Scientist: The target is uS10, a protein of the small ribosomal subunit, from Brachyspira pilosicoli. The binder is a nanobody, numbered sequentially along its chain.

Target: MKEQKIRVKLKAFDIELIDQSAQSIVASVKKTGARVSGPIPLPTSIRKVTVIRSPHVNIKSREQFEMRVYKRLIDIFDVTPQTTESLKKLALPAGVDVQLK

Starting nanobody: QVQLVESGGGLVQAGDSLRLSCAASGRIDITNHMAWFRQAPGKEREFVAAISLSGDSTYYADSVRGRFTISKDNAKNTVNLRMNSLKSEDTAIYYCAAYQSLNTGRLGRASAVDYWGQGTQVTVSS

Here is the predicted structure of the unmutated complex.
């Protein structure tokens, strides 16, 4: 029975890790005969964190740090049971969040 | 669209055993792990155990390690929790949970669960 489309969403703080992980996913599923669209970059989320310096507190001496959350989207077509098995067994590095849809 | 139906809950005495089952249907093809959580009155849901559907990996909360066993029946798409040496503190509503994430680092977090069952009550009297 032909499987429905699988959508893979990746999130990471490290752009090299997310792109390496996306390549691994594409390579893995193509070996099973699946067609792949992407990886497509999605809008990057920016998260700001404010830290107040303790010894010489000044309203204007606050520091802000930006945390960028990179995102990629991969659509997989012509999915077979071997395709889903390959995805589930793929070793992915810590720091890359991978969600199946 | 994953549907989870728990069964096997009930009232038992301390020291007894009980077996919970969770039947899964729908998008099992993209479900990577299944788990049990529990919620005692006035508390938040807490992780109990998890199992990978594609492999042999199992995970347990410290409070149940050695007493509870999670297993799967791939032919029936069911996940079972055998609970031995039950204590009154095990009294809770037990929920089946499913994950579509490939990551394992969030298996103990209720916020990472994609689908929940409706729960089955387990009551352990002393």
């Amino acid at each position: 029975m032909k499987e429905q489309k699988i959508r893979v969403k990746l999130k990471a703080f490290d752009i090299e890790l997310i792109d390496q992980s996306a390549q691994s996913i594409v390579a893995s599923v193509k070996k099973t005969g699946a067609r792949v669209s992407g990886p497509i970059p999605l809008p990057t989320s920016i998260r700001k964190v404010t830290v107040i310096r303790s010894p010489h507190v000044n309203i204007k001496s606050r520091e802000q740090f930006e945390m960028r959350v990179y995102k990629r989207l991969i659509d997989i077509f012509d999915v077979t049971p071997q395709t889903t098995e390959s995805l589930k067994k793929l070793a992915l590095p810590a720091g890359v969040d991978v969600q199946l849809k | 669209q994953v549907q989870l139906v728990e069964s096997g809950g009930g009232l038992v005495q301390a020291g007894d055993s009980l077996r919970l089952s969770c039947a899964a249907s729908g998008r099992i093809d993209i479900t990577n792990h299944m788990a049990w959580f529990r919620q005692a009155p006035g508390k938040e849901r807490e992780f109990v155990a998890a199992i990978s559907l594609s492999g042999d990996s199992t995970y347990y909360a410290d409070s149940v390690r050695g007493r509870f066993t999670i297993s799967k029946d791939n032919a029936k798409n069911t996940v079972n929790l055998r609970m031995n040496s039950l204590k009154s503190e095990d009294t809770a509503i037990y929920y089946c949970a499913a994950y579509q994430s490939l990551n394992t680092g969030r298996l103990g977090r209720a916020s990472a669960v994609d689908y929940w069952g409706q729960g089955t009550q387990v009551t352990v009297s002393s």

Where does it sit?

Colleague: Against the target's last strand, D97 to K101, and the helix carrying L87 and K88. The binder's CDR3 runs along the strand, while CDR1 reaches K88 and I6. Every structure and effect here is computed, reflecting a prediction model's assessment of the interface and no measurement. Each mutant is compared with its parent, the best design so far.

Scientist: What do R27S and I28P do in CDR1?

Colleague: Predicted binding is greatly reduced. Binder R27 only grazes target Q4, K5 and I6, and I28 grazes K88, yet the mutant has no reliable placement. Proline may distort the loop, but the edits cannot be separated.

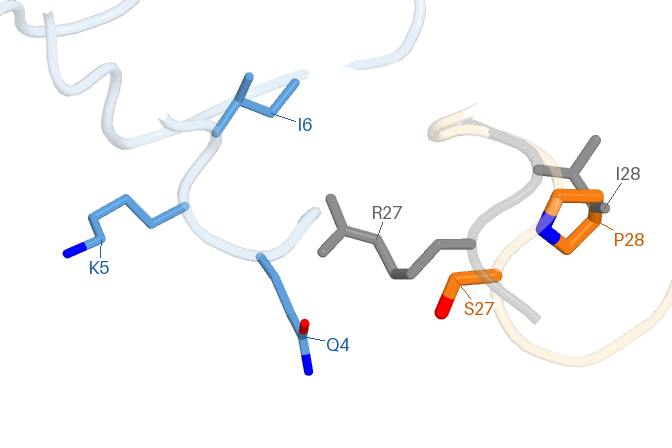
R27S and I28P laid onto the parent's pose near target Q4, K5 and I6, with old side chains gray, new ones orange and target residues blue. Each close-up shows one of several predicted models, with close polar atoms joined by dashes; the discussion ignores those that don't recur across predictions.

Scientist: And Q100V in CDR3?

Colleague: It reduces predicted binding. Binder Q100 pairs backbone to backbone with target L100, and with valine the model cannot settle on a pose. Valine has the same backbone groups, so the side chain presumably matters too, perhaps through its polarity.

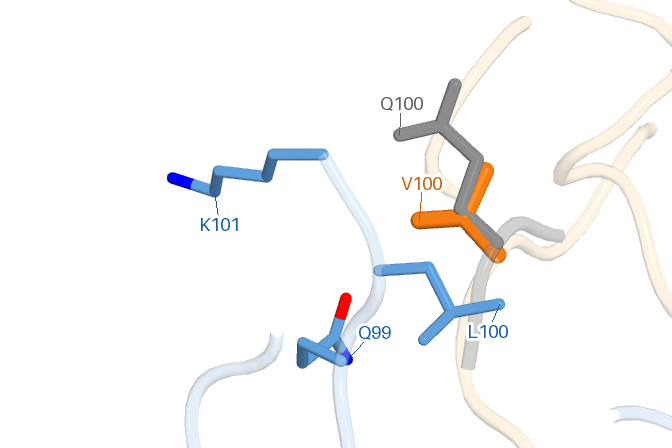
Q100V beside target Q99, L100 and K101.

Scientist: What about I28T?

Colleague: Predicted binding is essentially unchanged, and the parent stays. Either residue merely brushes target K88, which may explain the tolerance. Elsewhere, binder R27 gains contact with target Q4 and binder Q100 with Q99, while binder L102 loses K88.

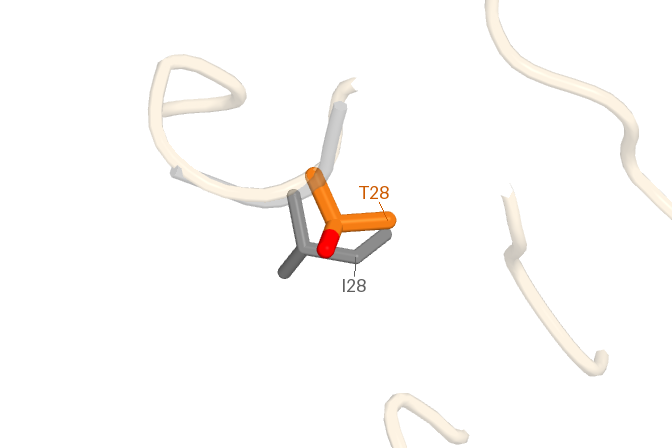
I28T, with no target residue close enough to draw.

Scientist: How does the CDR3 combination S101N, L102V and D114T fare?

Colleague: Predicted binding is sharply reduced, with no dependable pose. In the parent, binder S101 hydrogen-bonds to the backbone of target V98, and D114 to Q99. Binder L102 nestles among target L87, K88, L92, V98 and L100. Valine may be too short for that largely hydrophobic patch, though any of the edits could contribute.

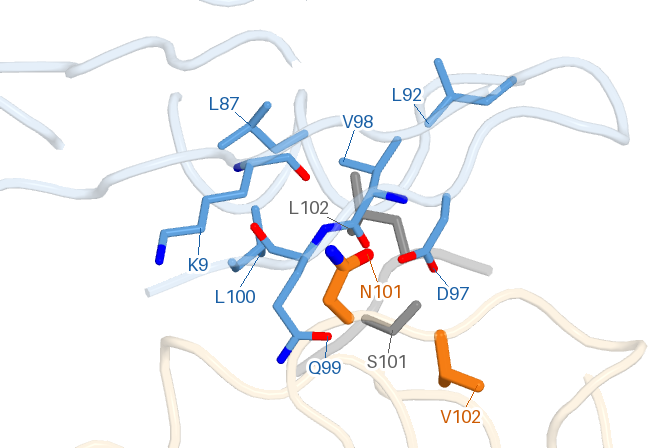
L102V and S101N laid onto the parent's pose near target L87, L92 and D97 to L100.

Scientist: What happens with D29I, T31V and Q100T?

Colleague: Predicted binding is improved, and this mutant becomes the parent. Binder D29 lies near target E3, a like charge. Isoleucine removes that pairing and rests against target Q4, I6 and T84, while positions 29 and 31 keep their hydrogen bonds to K88 through backbone atoms.

Binder T100 preserves the pairing with target L100 and adds hydrogen bonds to Q99 and the L100 backbone. Threonine is shaped like valine but has a hydroxyl, which plausibly suits this polar strand edge. Binder R27 also gains a bond to the K101 backbone, while I30 loses contact with target I6. No single edit can take the credit.

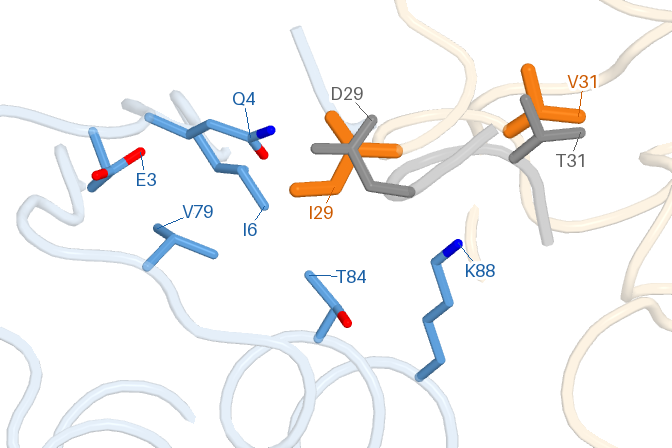
D29I and T31V near target E3, Q4, I6, T84 and K88.

Scientist: From that parent, what do R27Q and T100M give?

Colleague: A large reduction in predicted binding, and no clear placement. The parent's R27 hydrogen-bonds to the backbone of target K5 and K101. Glutamine may not reach as far, and methionine lacks the hydroxyl that threonine offers target Q99.

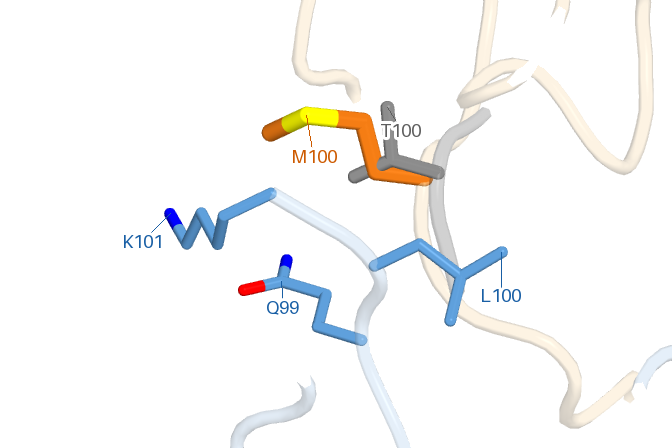
T100M beside target Q99, L100 and K101.

Scientist: And V31H, Y99L and T100F?

Colleague: These leave predicted binding much reduced, with the pose unresolved. Binder V31 bonds to target K88 through the backbone, and binder Y99 has no stable target contact, though it might support its loop. Phenylalanine puts a bulky ring where T100 makes hydrogen bonds, one possible cause among several.

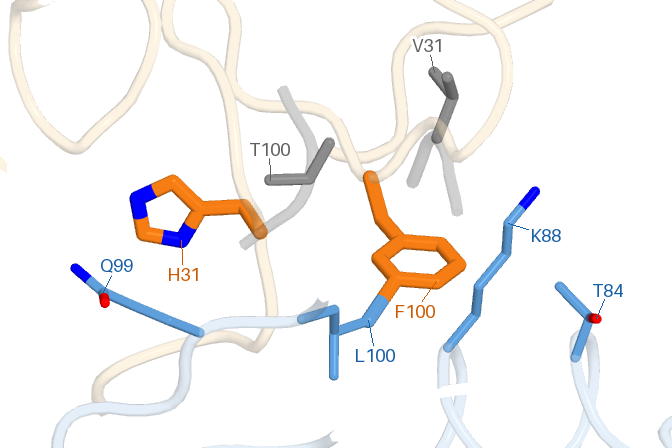
T100F and V31H with target T84, K88, Q99 and L100.

Scientist: What is the effect of I29G, S101P and N103S?

Colleague: Predicted binding is heavily reduced, and no convincing complex emerges. Glycine removes the binder side chain lying against target Q4, I6 and T84. Proline cannot reproduce binder S101's hydrogen bonds to D97 and the V98 backbone, and serine may fall short of the V96 and V98 backbone that binder N103 reaches.

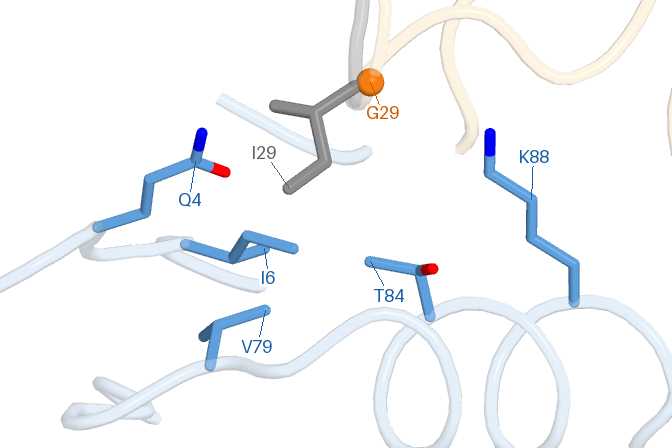
I29G laid onto the parent's pose near target Q4, I6, T84 and K88.

Scientist: How about N32S, S101H and, in CDR2, S54F?

Colleague: Together they greatly reduce predicted binding and leave the placement uncertain. Binder N32 and S54 both lean on target K88, while S101 bonds to the strand. A ring at 54 or 101 could crowd the interface, but this mutant cannot tell us which edit matters.

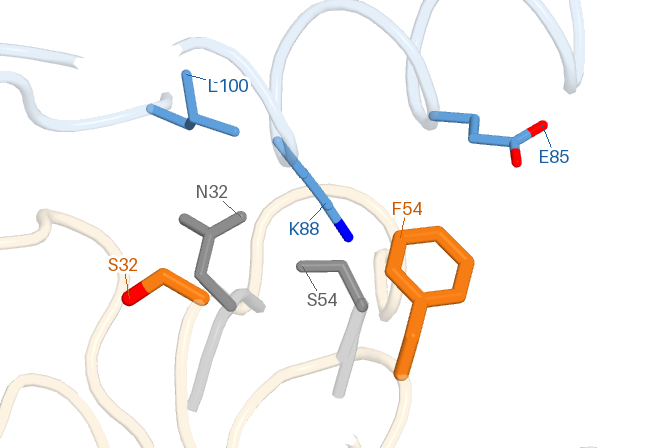
S54F and N32S laid onto the parent's pose near target E85, K88 and L100.

Scientist: What does V31I do?

Colleague: It makes no real difference to predicted binding and is not kept. The backbone hydrogen bond to target K88 persists, although binder S54 loses contact with that lysine. The extra carbon seems to find nothing useful to touch.

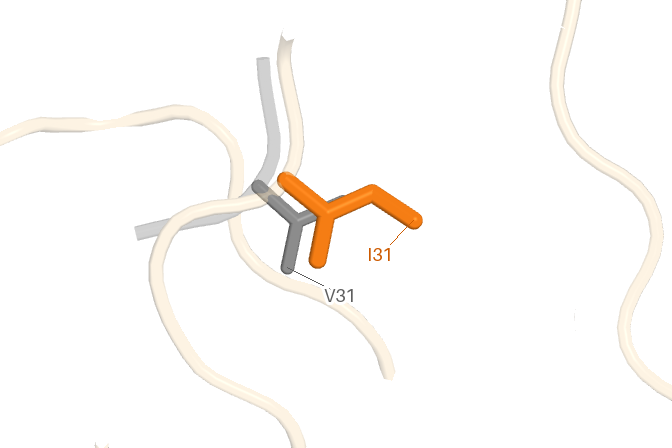
V31I, with no target residue near enough to show.

Scientist: And T100I, L102Q and D114Y?

Colleague: Predicted binding is steeply reduced, without a trustworthy pose. The binder loses T100's hydroxyl and D114's carboxylate, both partners for target Q99. Glutamine at 102 also brings a polar amide to the patch around target L87, L92 and L100, where burying it would probably be costly.

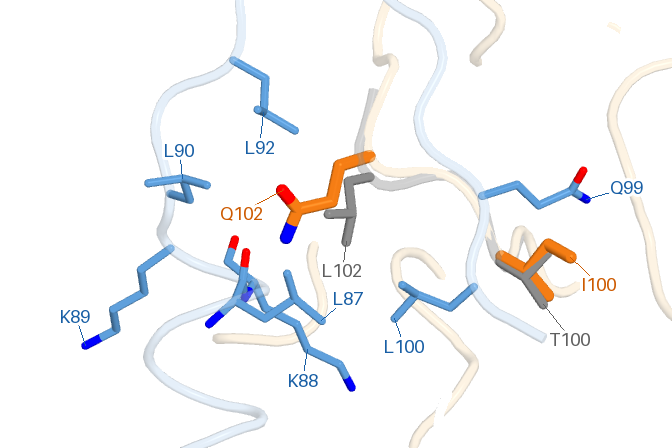
L102Q and T100I laid onto the parent's pose near target L87, K88, L92, Q99 and L100.

Scientist: What comes of S54H and G55S in CDR2?

Colleague: Improved predicted binding, so both are carried forward. Histidine lies against target K88, as serine does in the parent, and binder N32 gains a hydrogen bond to that lysine. Position 55 makes no lasting contact either way. A broader surface against K88 or a stiffer loop might help, but neither edit is isolated.

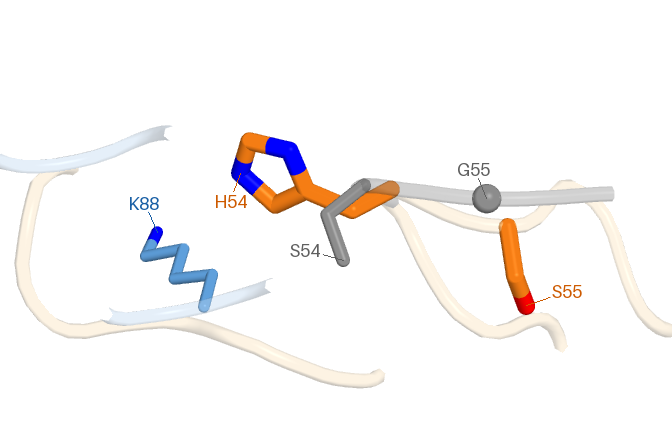
S54H and G55S beside target K88.

Scientist: What about N32A on that parent?

Colleague: Predicted binding is improved, making this the new parent. Binder N32's hydrogen bond to target K88 disappears, and alanine has no steady contact, so the contacts don't explain the gain. Perhaps a small side chain lets its neighbors settle better.

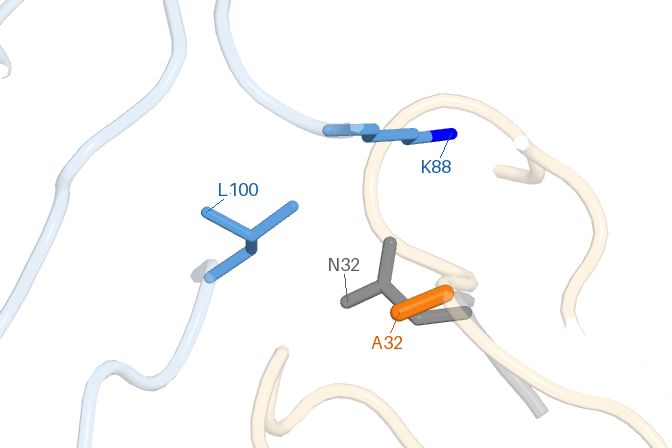
N32A near target K88 and L100.

Scientist: How do I28T, H54A and R106Y fare?

Colleague: Predicted binding is markedly reduced, and the model finds no secure pose. Alanine removes the ring that binder H54 rests on target K88 and K89, and tyrosine cannot make binder R106's salt bridge to target D97. Since I28T is tolerated alone on an earlier parent, the other edits are likelier causes.

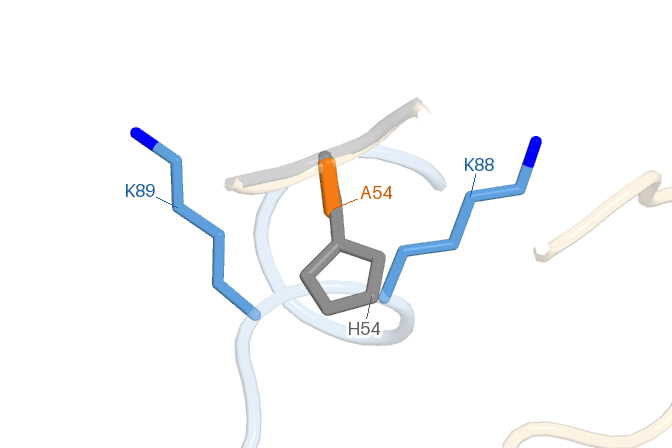
H54A laid onto the parent's pose beside target K88 and K89.

Scientist: And D114N?

Colleague: Predicted binding stays about level, and the parent is retained. Binder D114's hydrogen bond to target Q99 fades to a glancing contact with asparagine. That suggests neither the bond nor the negative charge is essential.

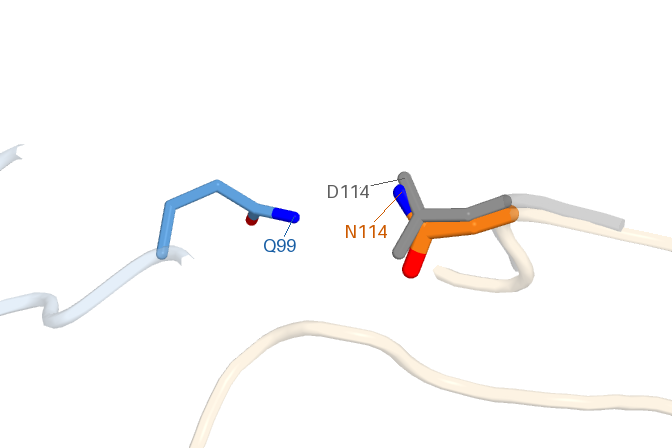
D114N beside target Q99.

Scientist: What do R27N, H54D and T100K do?

Colleague: They reduce predicted binding severely, leaving no credible placement. Asparagine is probably too short for binder R27's bonds to the K5 and K101 backbone, and lysine replaces T100's compact hydroxyl with a long, charged chain. Aspartate at 54 might seem suited to target K88 and K89, but any benefit is hidden in this combination.

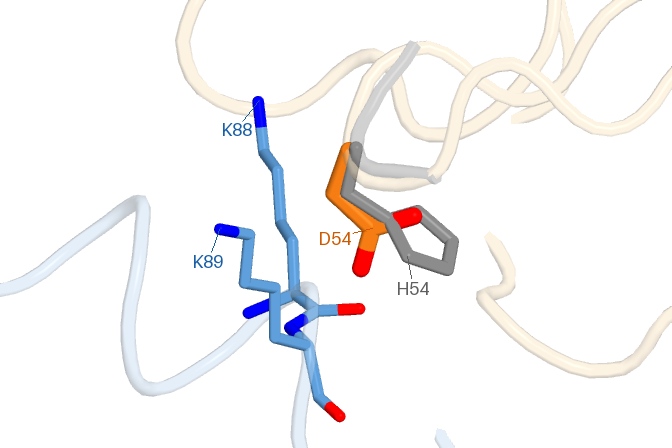
H54D laid onto the parent's pose near target K88 and K89.

Scientist: What about H54A with S111D?

Colleague: Predicted binding is effectively unchanged, so neither is adopted. Binder A54 still touches target K88 but loses K89, and position 111 in CDR3 has no stable contact before or after. The histidine ring therefore looks dispensable, which points toward R106Y in the earlier mutant containing H54A, though that remains an inference.

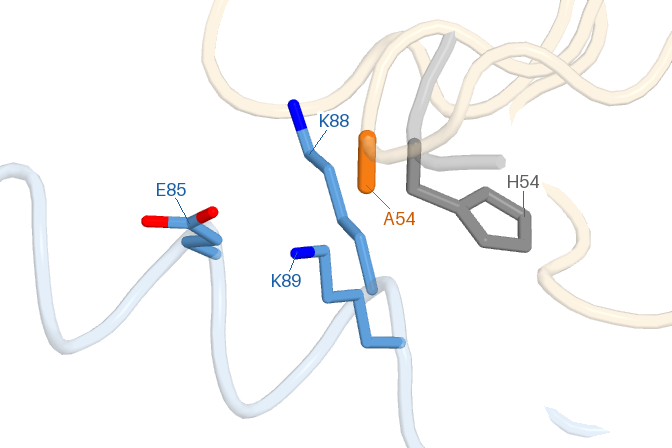
H54A near target E85, K88 and K89.

Scientist: Which design is best overall?

Colleague: The one carrying D29I, T31V, N32A, S54H, G55S and Q100T. Its predicted binding is greatly improved over the start, with moderate confidence in the modelled interface.

Final nanobody: QVQLVESGGGLVQAGDSLRLSCAASGRIIIVAHMAWFRQAPGKEREFVAAISLHSDSTYYADSVRGRFTISKDNAKNTVNLRMNSLKSEDTAIYYCAAYTSLNTGRLGRASAVDYWGQGTQVTVSS

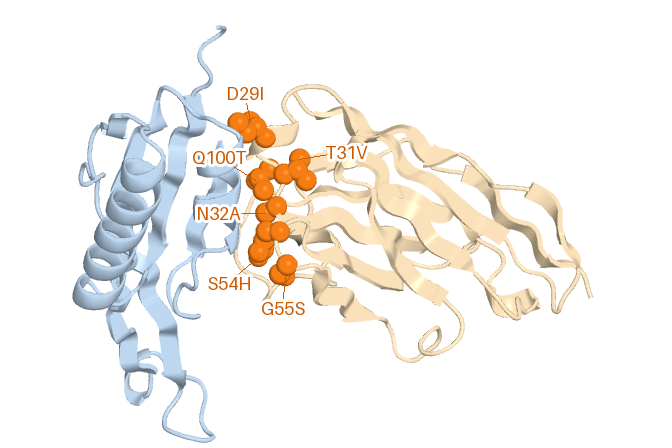
The whole final complex, with the target pale blue, the binder pale orange and side chains that differ from the start as orange spheres.

Scientist: So what does this target want from a binder?

Colleague: The predictions favor a CDR3 that pairs with the target's last strand and covers the hydrophobic patch beside it. That means a small hydroxyl-bearing residue at binder 100 for target Q99, and leucine at 102 against L87, V98 and L100. Binder S101 and N103 supply hydrogen bonds to the strand, and R106 a positive charge for D97.

In CDR1, they favor a long hydrogen-bond donor at 27, hydrophobic residues at 29 and 30, backbone bonding to target K88, and alanine over asparagine at 32. Binder positions 28, 31, 54, 111 and 114 tolerate at least some substitution.

They argue against an acid near target E3, nonpolar or lysine replacements at binder 100, a shorter or polar residue at 102, proline in the contacting loops, and loss of the arginines at 27 and 106. Most of those warnings come from combined edits, so they are less certain than the single-edit results for Q100V and N32A.